A site built mostly from β-strands offers a binder a broad surface of mixed chemistry. On this face of the alphaproteobacterial chaperone NapD, valines, a methionine and a phenylalanine lie among histidines and charged residues. The problem for a nanobody was to cover the nonpolar side chains without stripping water from polar groups and leaving them unpartnered.

Target sequence: MAENALWHVSSAVIVTRPEHTQAIVPRIEDIEGVEIHGHDHGKIVVVIEGPTTGALGSALTSISLLDGVLAANMVFEQVTEEKHAEEPIPDTA

Starting nanobody: QVQLQESGGGLVQAGGSLRLSCAVSGITSSIAMVYWYRQAPGKQRELVAIILEDGTGFYADSAKGRFTISRDNTKNTVYLQMDNLKPEDTAVYYCNAIVDFRQYWGQGTQVTVSS

The two are predicted to dock like this:
């Protein structure tokens, strides 16, 4: 009961103007919880994770607002139960 | 009920080729994306290739120029063509298919490359 905090993971395909992809990549890399898994002219594959669906949505919205982004299409969402999600991120790593 | 079946692994001499298949059945939607991963004994799982719904492919540096990912939407099957295989390509290869916002994993197929 006390250990039912949730962790959300989504993957999305970002469609860009091909000439803008290079400039968009570093902007996406600056967004908390977002990881780029591949990019080519016009497409960027990302994974987004965070503590809530709202955090994932905020990240996706931030991406969609970047100049040259034509669409940001979520392709999956997974919710997991974290046994120690309320604990701070370990500082020993 | 969605099922994912990998095939095409085996033993091959260095310099040889294999084609892996990842067939998805029981779906009513198209395959949105497929990842191919591999894991060698004692090593972390690593990304090999990704293919999108429109056929756009992405490759890890270790795979570029030697591996080709492709899909046949009429068969709901994704292929990983592996050419010029090297002993360091020896691993269990897994596909992870994304359909209707859910992930599905195969059980893996062994690829062994002998010198």
């Amino acid at each position: 009961m006390a250990e039912n905090a949730l962790w959300h993971v989504s993957s999305a395909v970002i469609v860009t103007r091909p000439e803008h992809t290079q400039a968009i990549v570093p902007r996406i890399e600056d967004i908390e919880g977002v990881e780029i898994h591949g990019h080519d002219h016009g497409k960027i594959v990302v994974v987004i994770e965070g503590p809530t669906t709202g955090a994932l949505g905020s990240a996706l919205t931030s991406i969609s607002l970047l100049d040259g982004v034509l669409a940001a299409n979520m392709v999956f969402e997974q919710v997991t139960e974290e046994k120690h999600a309320e604990e701070p991120i370990p500082d020993t790593a | 009920q969605v099922q994912l079946q990998e095939s095409g692994g085996g033993l091959v001499q260095a310099g040889g080729s294999l084609r892996l298949s990842c067939a998805v059945s029981g779906i009513t939607s198209s395959i949105a994306m497929v990842y191919w991963y591999r894991q060698a004994p004692g090593k972390q799982r690593e990304l090999v290739a990704i293919i999108l719904e429109d056929g756009t492919g992405f490759y890890a540096d270790s795979a570029k120029g030697r591996f080709t990912i492709s899909r046949d939407n009429t068969k709901n099957t994704v292929y990983l063509q592996m050419d010029n295989l090297k002993p360091e390509d020896t691993a269990v290869y897994y596909c992870n298919a994304i359909v209707d916002f859910r992930q599905y994993w195969g059980q893996g197929t062994q690829v062994t490359v002998s010198s």

All structures and binding effects were computed rather than measured, and may be mistaken. Numbering runs sequentially along each chain and follows no antibody scheme. Every mutation was made in the binder, on the parent sequence, meaning the best design at that point; a variant that fell short of it was dropped.

## Trial 1: F58M

F58M replaced a CDR2 ring that lay against target G38, H39, D40, K43 and V45. The variant's affinity was estimated to be higher than that of the parent sequence, and the mutation was carried forward.

Methionine kept the same neighbours, but the binder shifted. Its G26 and I27 backbone gained hydrogen bonds to target T80, while its Y35 lost one to target H37 and CDR3 gave up some packing. A flexible chain may have let the binder settle differently against the strands.

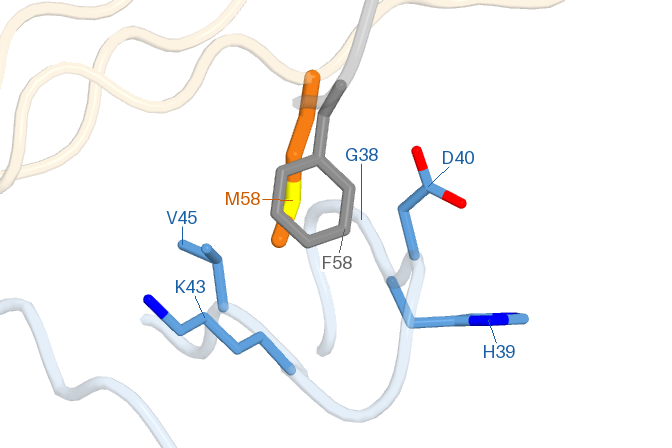
F58M beside target G38, H39, D40, K43 and V45, with the old side chain gray, the new one orange and target residues blue. Here and below, any dashes link polar atoms that lie close in one sampled model; the text counts only contacts that most of the models share.

## Trial 2: S30P, T56I, I98F, V99I

Binder S30 and T56 had grazed target E77 and K43, respectively. In CDR3, I98 had rested on target V9, S10 and V47, and V99 on target E77, Q78 and V79. Predicted binding was enhanced in the fourfold mutant, which became the parent sequence.

The pose moved again. I56 met target D40 and H41, and F98 met target F76, while P30 and I99 had no lasting partners. The bonds to target T80 disappeared, but binder Y35 regained its hydrogen bond, and binder R45 and F101 reached target I89 and M74, respectively. Added nonpolar and aromatic packing plausibly helped, though no mutation could be credited alone.

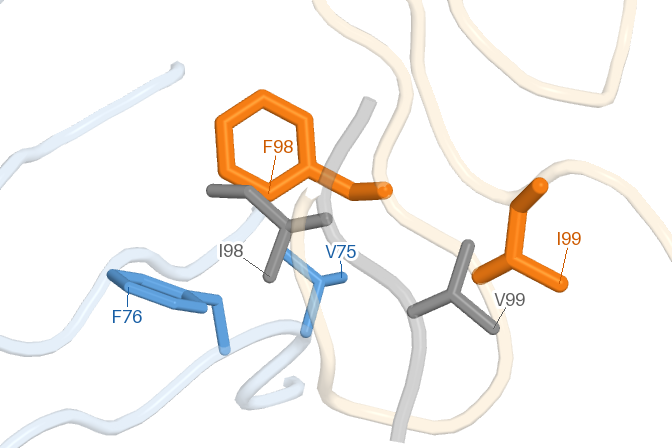
I98F and V99I near target V75 and F76, with the old binder laid onto the new pose.

## Trial 3: L52W, G57A, F101S, R102L

Binder L52 had covered target V13 and K43, and F101 target M74 and V75. G57 had only brushed target D40, as R102 had target V75 and F76. The variant was predicted to bind far less avidly than the parent sequence. It could not be placed reliably; crowding at 52 and the missing ring at 101 were both possible causes.

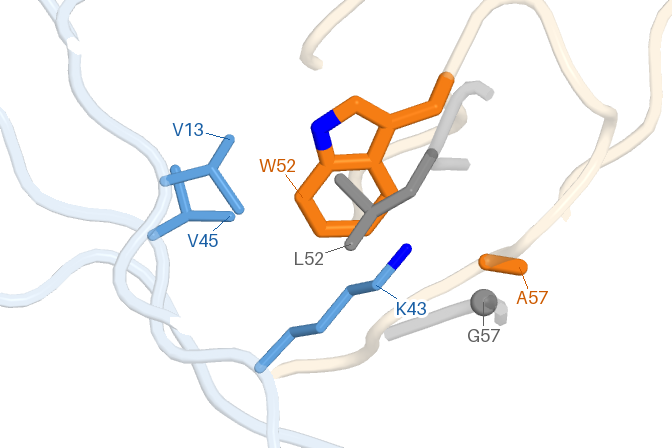
L52W and G57A with target V13, K43 and V45.

## Trial 4: G57F

G57F put a large ring on a CDR2 glycine that had scarcely reached target D40. When binding was assessed, the variant was computed to bind much less strongly than the parent sequence, with no dependable pose. So faint a contact did not explain the loss, although the added bulk may have disturbed the loop.

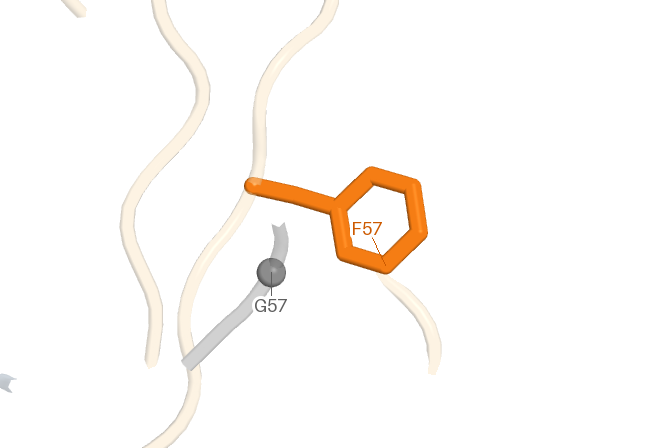
G57F, with no target residue close enough to be drawn.

## Trial 5: Q103M

The binder was changed by Q103M, at a CDR3 glutamine that had leaned on target F76 and hydrogen-bonded to target Q78. A large predicted impairment followed, and the pose became uncertain. Methionine is similar in size but lacks the amide, which suggested that the polar interaction mattered.

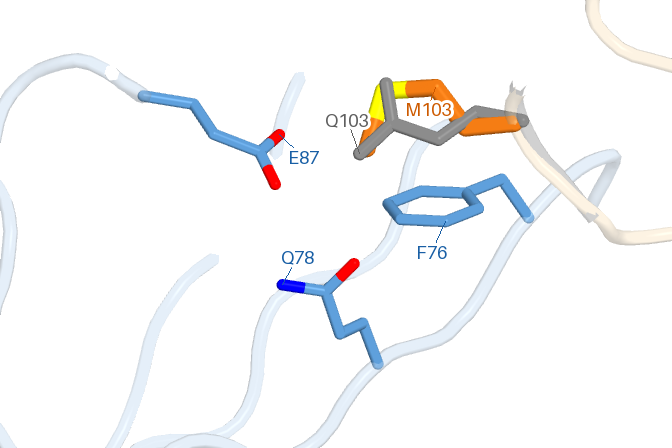
Q103M near target F76, Q78 and E87, with the variant laid onto the earlier pose.

## Trial 6: Y35N, G57R, M58F, F101W

Binder Y35 had packed against and hydrogen-bonded to target H37, and G57 had skimmed target D40. M58 had spanned target G38, H39, K43 and V45, and F101 target M74 and V75. With these mutations in place, the target was predicted to be engaged far worse than by the parent sequence. No clear complex emerged. Bulk at 57 was again suspect, as was the shortened reach at 35.

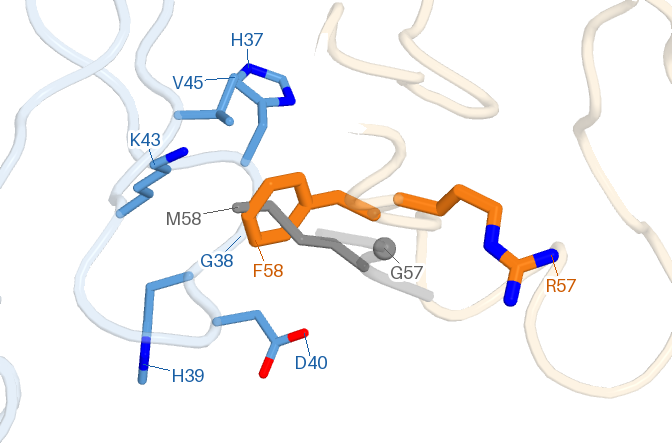
M58F and G57R with target H37 to D40, K43 and V45.

## Trial 7: L52Y, I56V, F98I, F101S

In CDR2, L52 had contacted target V13 and K43, and I56 target D40 and H41. In CDR3, F98 and F101 had together covered target M74 to F76. The variant's affinity was estimated to be far below that of the parent sequence, and its placement was unresolved. Removing both rings probably weakened the nonpolar contact, but the CDR2 mutations may also have contributed.

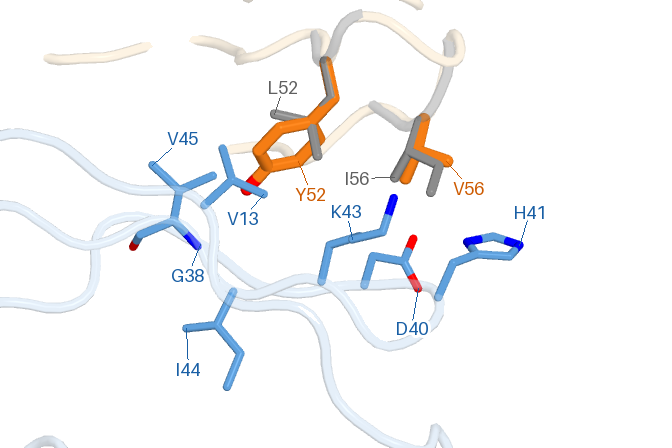
L52Y and I56V near target V13, D40, H41 and K43, with the variant laid onto the earlier pose.

## Trial 8: Y35H, L52P, D54S, I56L

Binder D54 had formed a salt bridge with target K43. Y35 had held target H37, L52 target V13 and K43, and I56 target D40 and H41. Predicted binding was greatly diminished in this mutant, which had no trustworthy pose. Serine could not supply the charge pair, and proline may have distorted CDR2.

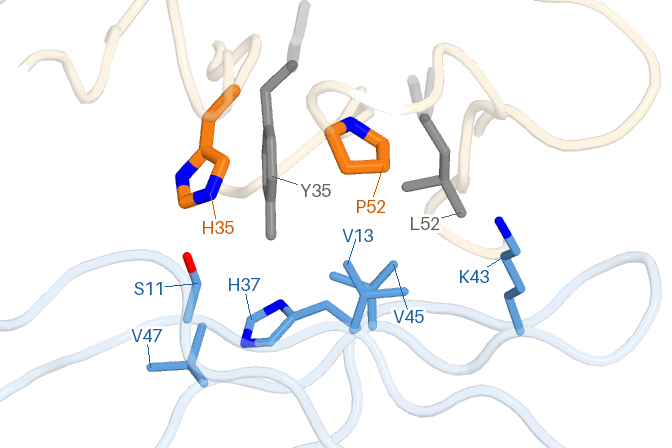
Y35H and L52P with target V13, H37, K43 and V45.

## Trial 9: P30S, F98P, I99V, F101R

P30S and I99V restored starting residues at positions without stable contacts, while F98P and F101R replaced the rings over target M74 to F76. The variant was expected to bind far less avidly than the parent sequence. Its contacts could not be established, but losing the aromatic pair seemed a likelier cause than the reversions.

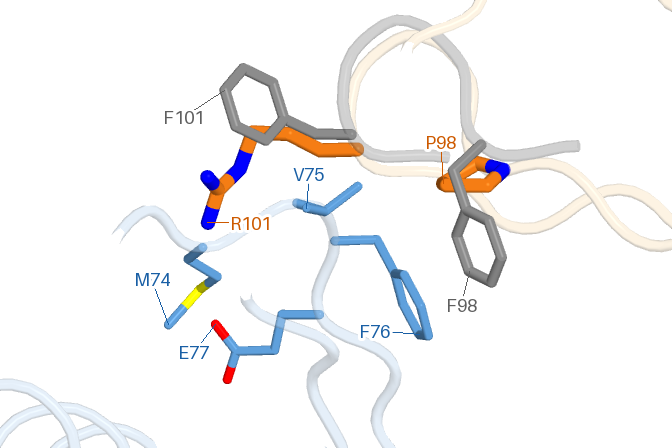
F101R and F98P with target M74 to E77.

## Trial 10: Y35E, F98L, F101Y, R102Y

Binder Y35 had paired with target H37, while F98, F101 and, marginally, R102 had lined target M74 to F76. Modelled binding was much weaker for the variant than for the parent sequence, and no orientation was convincing. Exchanging the ring at 35 for a carboxylate may have been costly, though the CDR3 mutations confounded that reading.

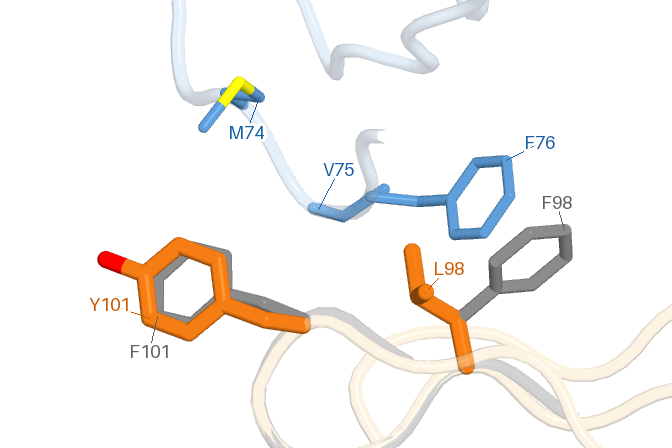
F101Y and F98L near target M74, V75 and F76, with the variant laid onto the earlier pose.

## Trial 11: L52D

The binder was changed by L52D, where leucine had nestled against target V13 and K43. What followed was a severe predicted impairment, without a reliable pose. Although aspartate might have paired with the lysine, the position apparently needed nonpolar contact with the valine and the lysine's hydrocarbon stem. Binder D54 already supplied a countercharge.

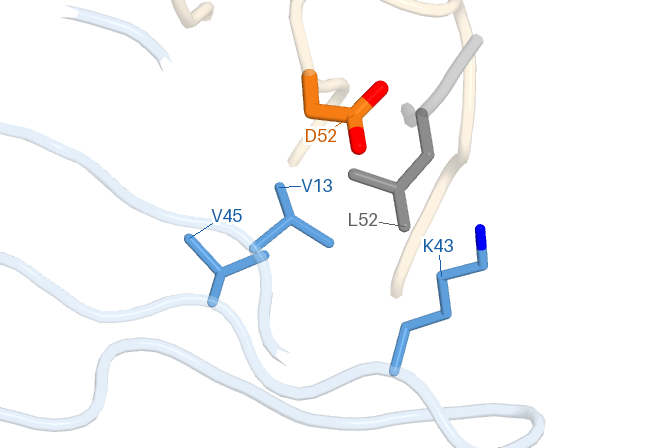
L52D with target V13, K43 and V45.

## Trial 12: F101D

F101D put a short acid where the ring had covered target M74 and V75. With it in place, the target was predicted to be engaged worse than by the parent sequence. D101 only skirted target M74 to E77. Lost hydrophobic packing was the likely reason, perhaps compounded by repulsion from target E77.

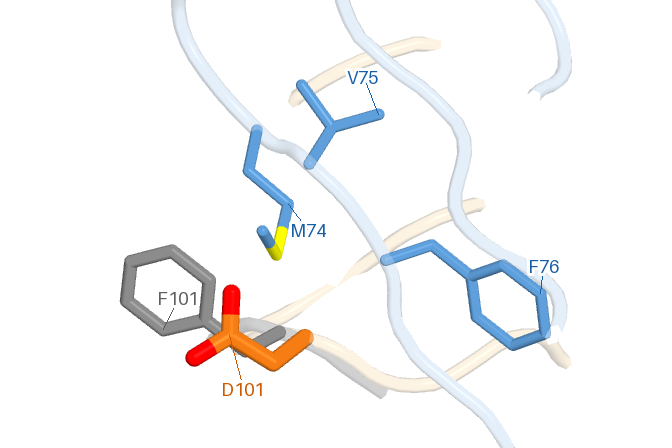
F101D with target M74, V75 and F76.

## Trial 13: Y35H

Y35H, now alone, replaced the CDR1 tyrosine that had both pressed against and hydrogen-bonded to target H37. The variant's affinity was estimated to be far lower than that of the parent sequence. H35 made only glancing contact with target H37 and V45, and binder R45 came away from target I89. The smaller ring probably lacked the reach to do either of tyrosine's jobs.

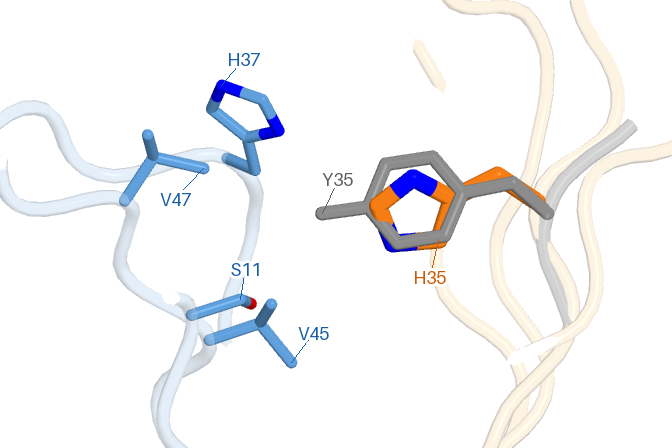
Y35H with target S11, H37, V45 and V47.

## Trial 14: Y35R, D54Y, F101Y, Q103M

Binder Y35, D54 and Q103 had made polar links to target H37, K43 and Q78, respectively, and F101 had sat on target M74 and V75. The mutant's predicted binding was sharply diminished, and its geometry was doubtful. Losing the polar partners together was a plausible cause, particularly as Q103M had been damaging alone.

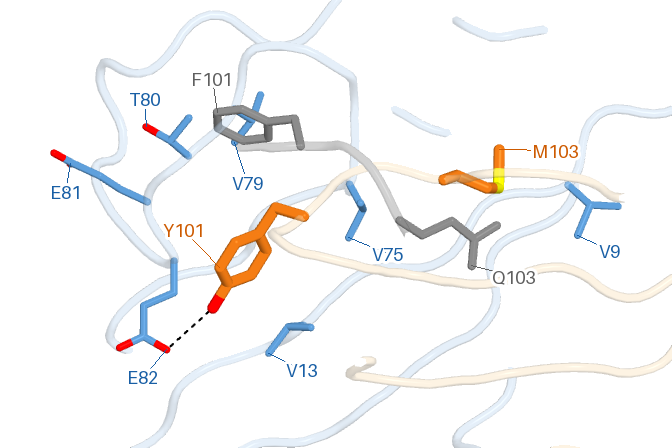
F101Y and Q103M with target V9, V13, V75 and V79 to E82.

## Trial 15: Y35R, I50R, G57A, F98L

Binder Y35 and I50 had shared target H37, with I50 also touching target V45. G57 had been at the fringe of target D40, and F98 against target F76. The variant was predicted to bind far less avidly than the parent sequence.

It adopted a different pose. Both arginines formed salt bridges with target E49, and R50 another with target E35. The A57 backbone hydrogen-bonded to target H37, and L98 met target W7, V9 and Q78. The new charge pairs apparently did not repay the loss of the earlier fit.

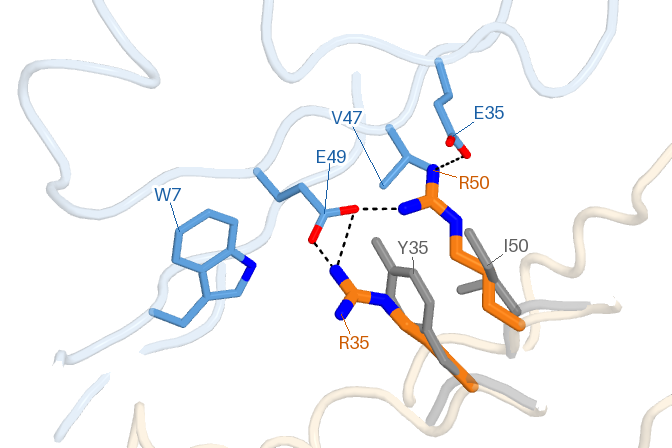
I50R and Y35R near target W7, E35, V47 and E49, with the old binder laid onto the new pose.

## Trial 16: F101E

F101E tried a longer acid in place of the ring on target M74 and V75. On assessment, the variant was computed to bind less strongly than the parent sequence. E101 merely brushed target V75 to E77, and binder R45 lost its contact with target I89. The agreement with F101D suggested that extra reach could not make a carboxylate suit this nonpolar patch.

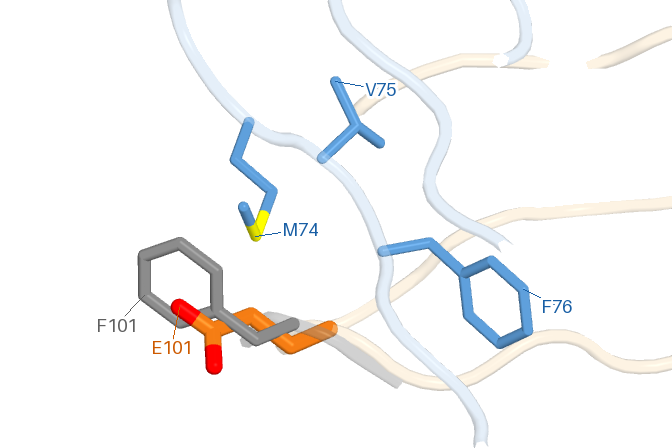
F101E with target M74, V75 and F76.

## Trial 17: M33L, G57P, M58I, F101R

Binder M33 had touched target V45, and M58 target G38, H39, K43 and V45. G57 had grazed target D40, and F101 had covered target M74 and V75. Changing all four led to a predicted impairment.

L33 moved to target V75, I58 kept only target G38 and H39, and P57 and R101 made faint contacts. Binder I56 also lost target D40. Thinner packing over target V45 and M74 may explain the decline. The pose survived proline at 57, so glycine did not seem strictly required to hold it.

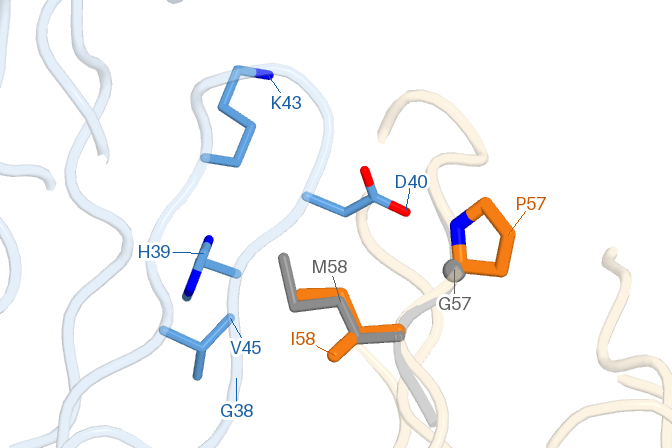
M58I and G57P with target G38, H39, D40, K43 and V45.

## Trial 18: A32G, I50P, L52F, M58F

Binder A32 had met target V75, while I50, L52 and M58 had jointly covered target V13, H37 to H39, K43 and V45. With these mutations in place, modelled engagement was far worse than for the parent sequence, and no pose was credible. Proline may have disrupted the start of CDR2, or the new rings may have crowded it.

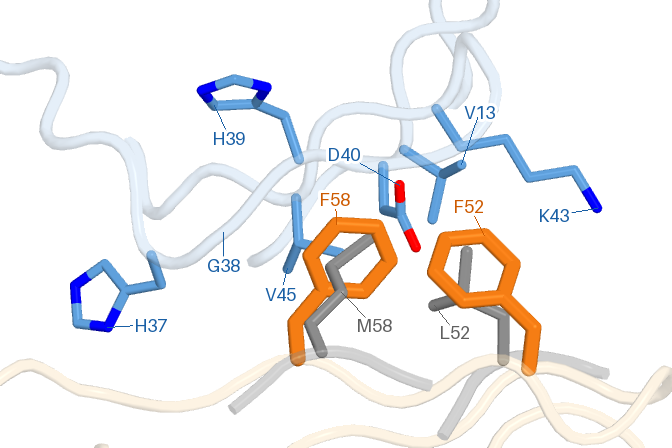
M58F and L52F with target V13, H37 to D40, K43 and V45.

## Trial 19: I56F, F98P, R102Y, Q103A

Binder I56 had rested on target D40 and H41, and F98 and Q103 on target F76. Q103 had also bonded to target Q78, while R102 had skimmed target V75 and F76. The variant's affinity was estimated to be lower than that of the parent sequence.

F56 kept the same partners, but the pose shifted, bringing P98 onto target V9 and S10 and leaving Y102 and A103 just touching target V9. Binder G26 regained hydrogen bonds to target T80, whereas binder Y35 lost its bond to target H37 and binder L52 left target V13. Releasing target F76 and Q78 probably allowed the slide.

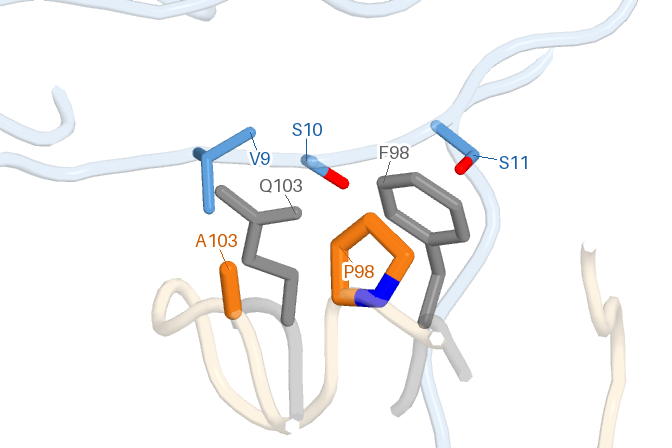
F98P and Q103A near target V9, S10 and S11, with the old binder laid onto the new pose.

## What the predictions favored

The best design came from trial 2 and carried S30P, T56I, F58M, I98F and V99I. It was predicted to bind far better than the starting nanobody, although its modelled interface was only moderately certain.

Final sequence: QVQLQESGGGLVQAGGSLRLSCAVSGITSPIAMVYWYRQAPGKQRELVAIILEDGIGMYADSAKGRFTISRDNTKNTVYLQMDNLKPEDTAVYYCNAFIDFRQYWGQGTQVTVSS

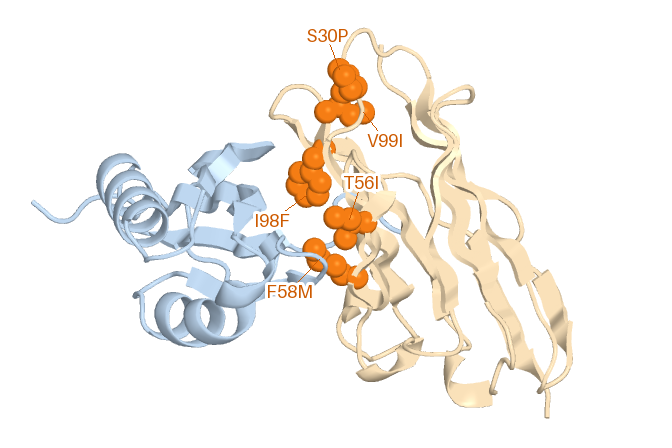
The whole final complex, with the target pale blue, the binder pale orange and side chains that differ from the start as orange spheres.

The predictions favored nonpolar cover of the strands, held in register by a few polar partners. Single mutations gave the clearest support: tyrosine at binder 35 for target H37, leucine at 52 for target V13 and K43, and glutamine at 103 for target F76 and Q78. They also favored phenylalanine over an acid at 101, on target M74 and V75, and methionine over phenylalanine at 58.

Support was less direct for binder I56 on target D40 and H41, binder F98 on target F76, binder M33 and I50 around target V45, and the salt bridge from binder D54 to target K43, since these positions changed only in groups. The binder's framework residues R45, L47 and W105 also touched the target but were never varied.

The predictions disfavored acids at 52 or 101, a bulky ring at 57, a shorter ring at 35 and loss of the amide at 103. Variants lacking both CDR3 phenylalanines also fared poorly, as did the one that gained salt bridges by leaving the pose. What NapD appeared to want was close hydrophobic packing from CDR2 and CDR3, with the hydrogen bonds to its H37 and Q78 intact.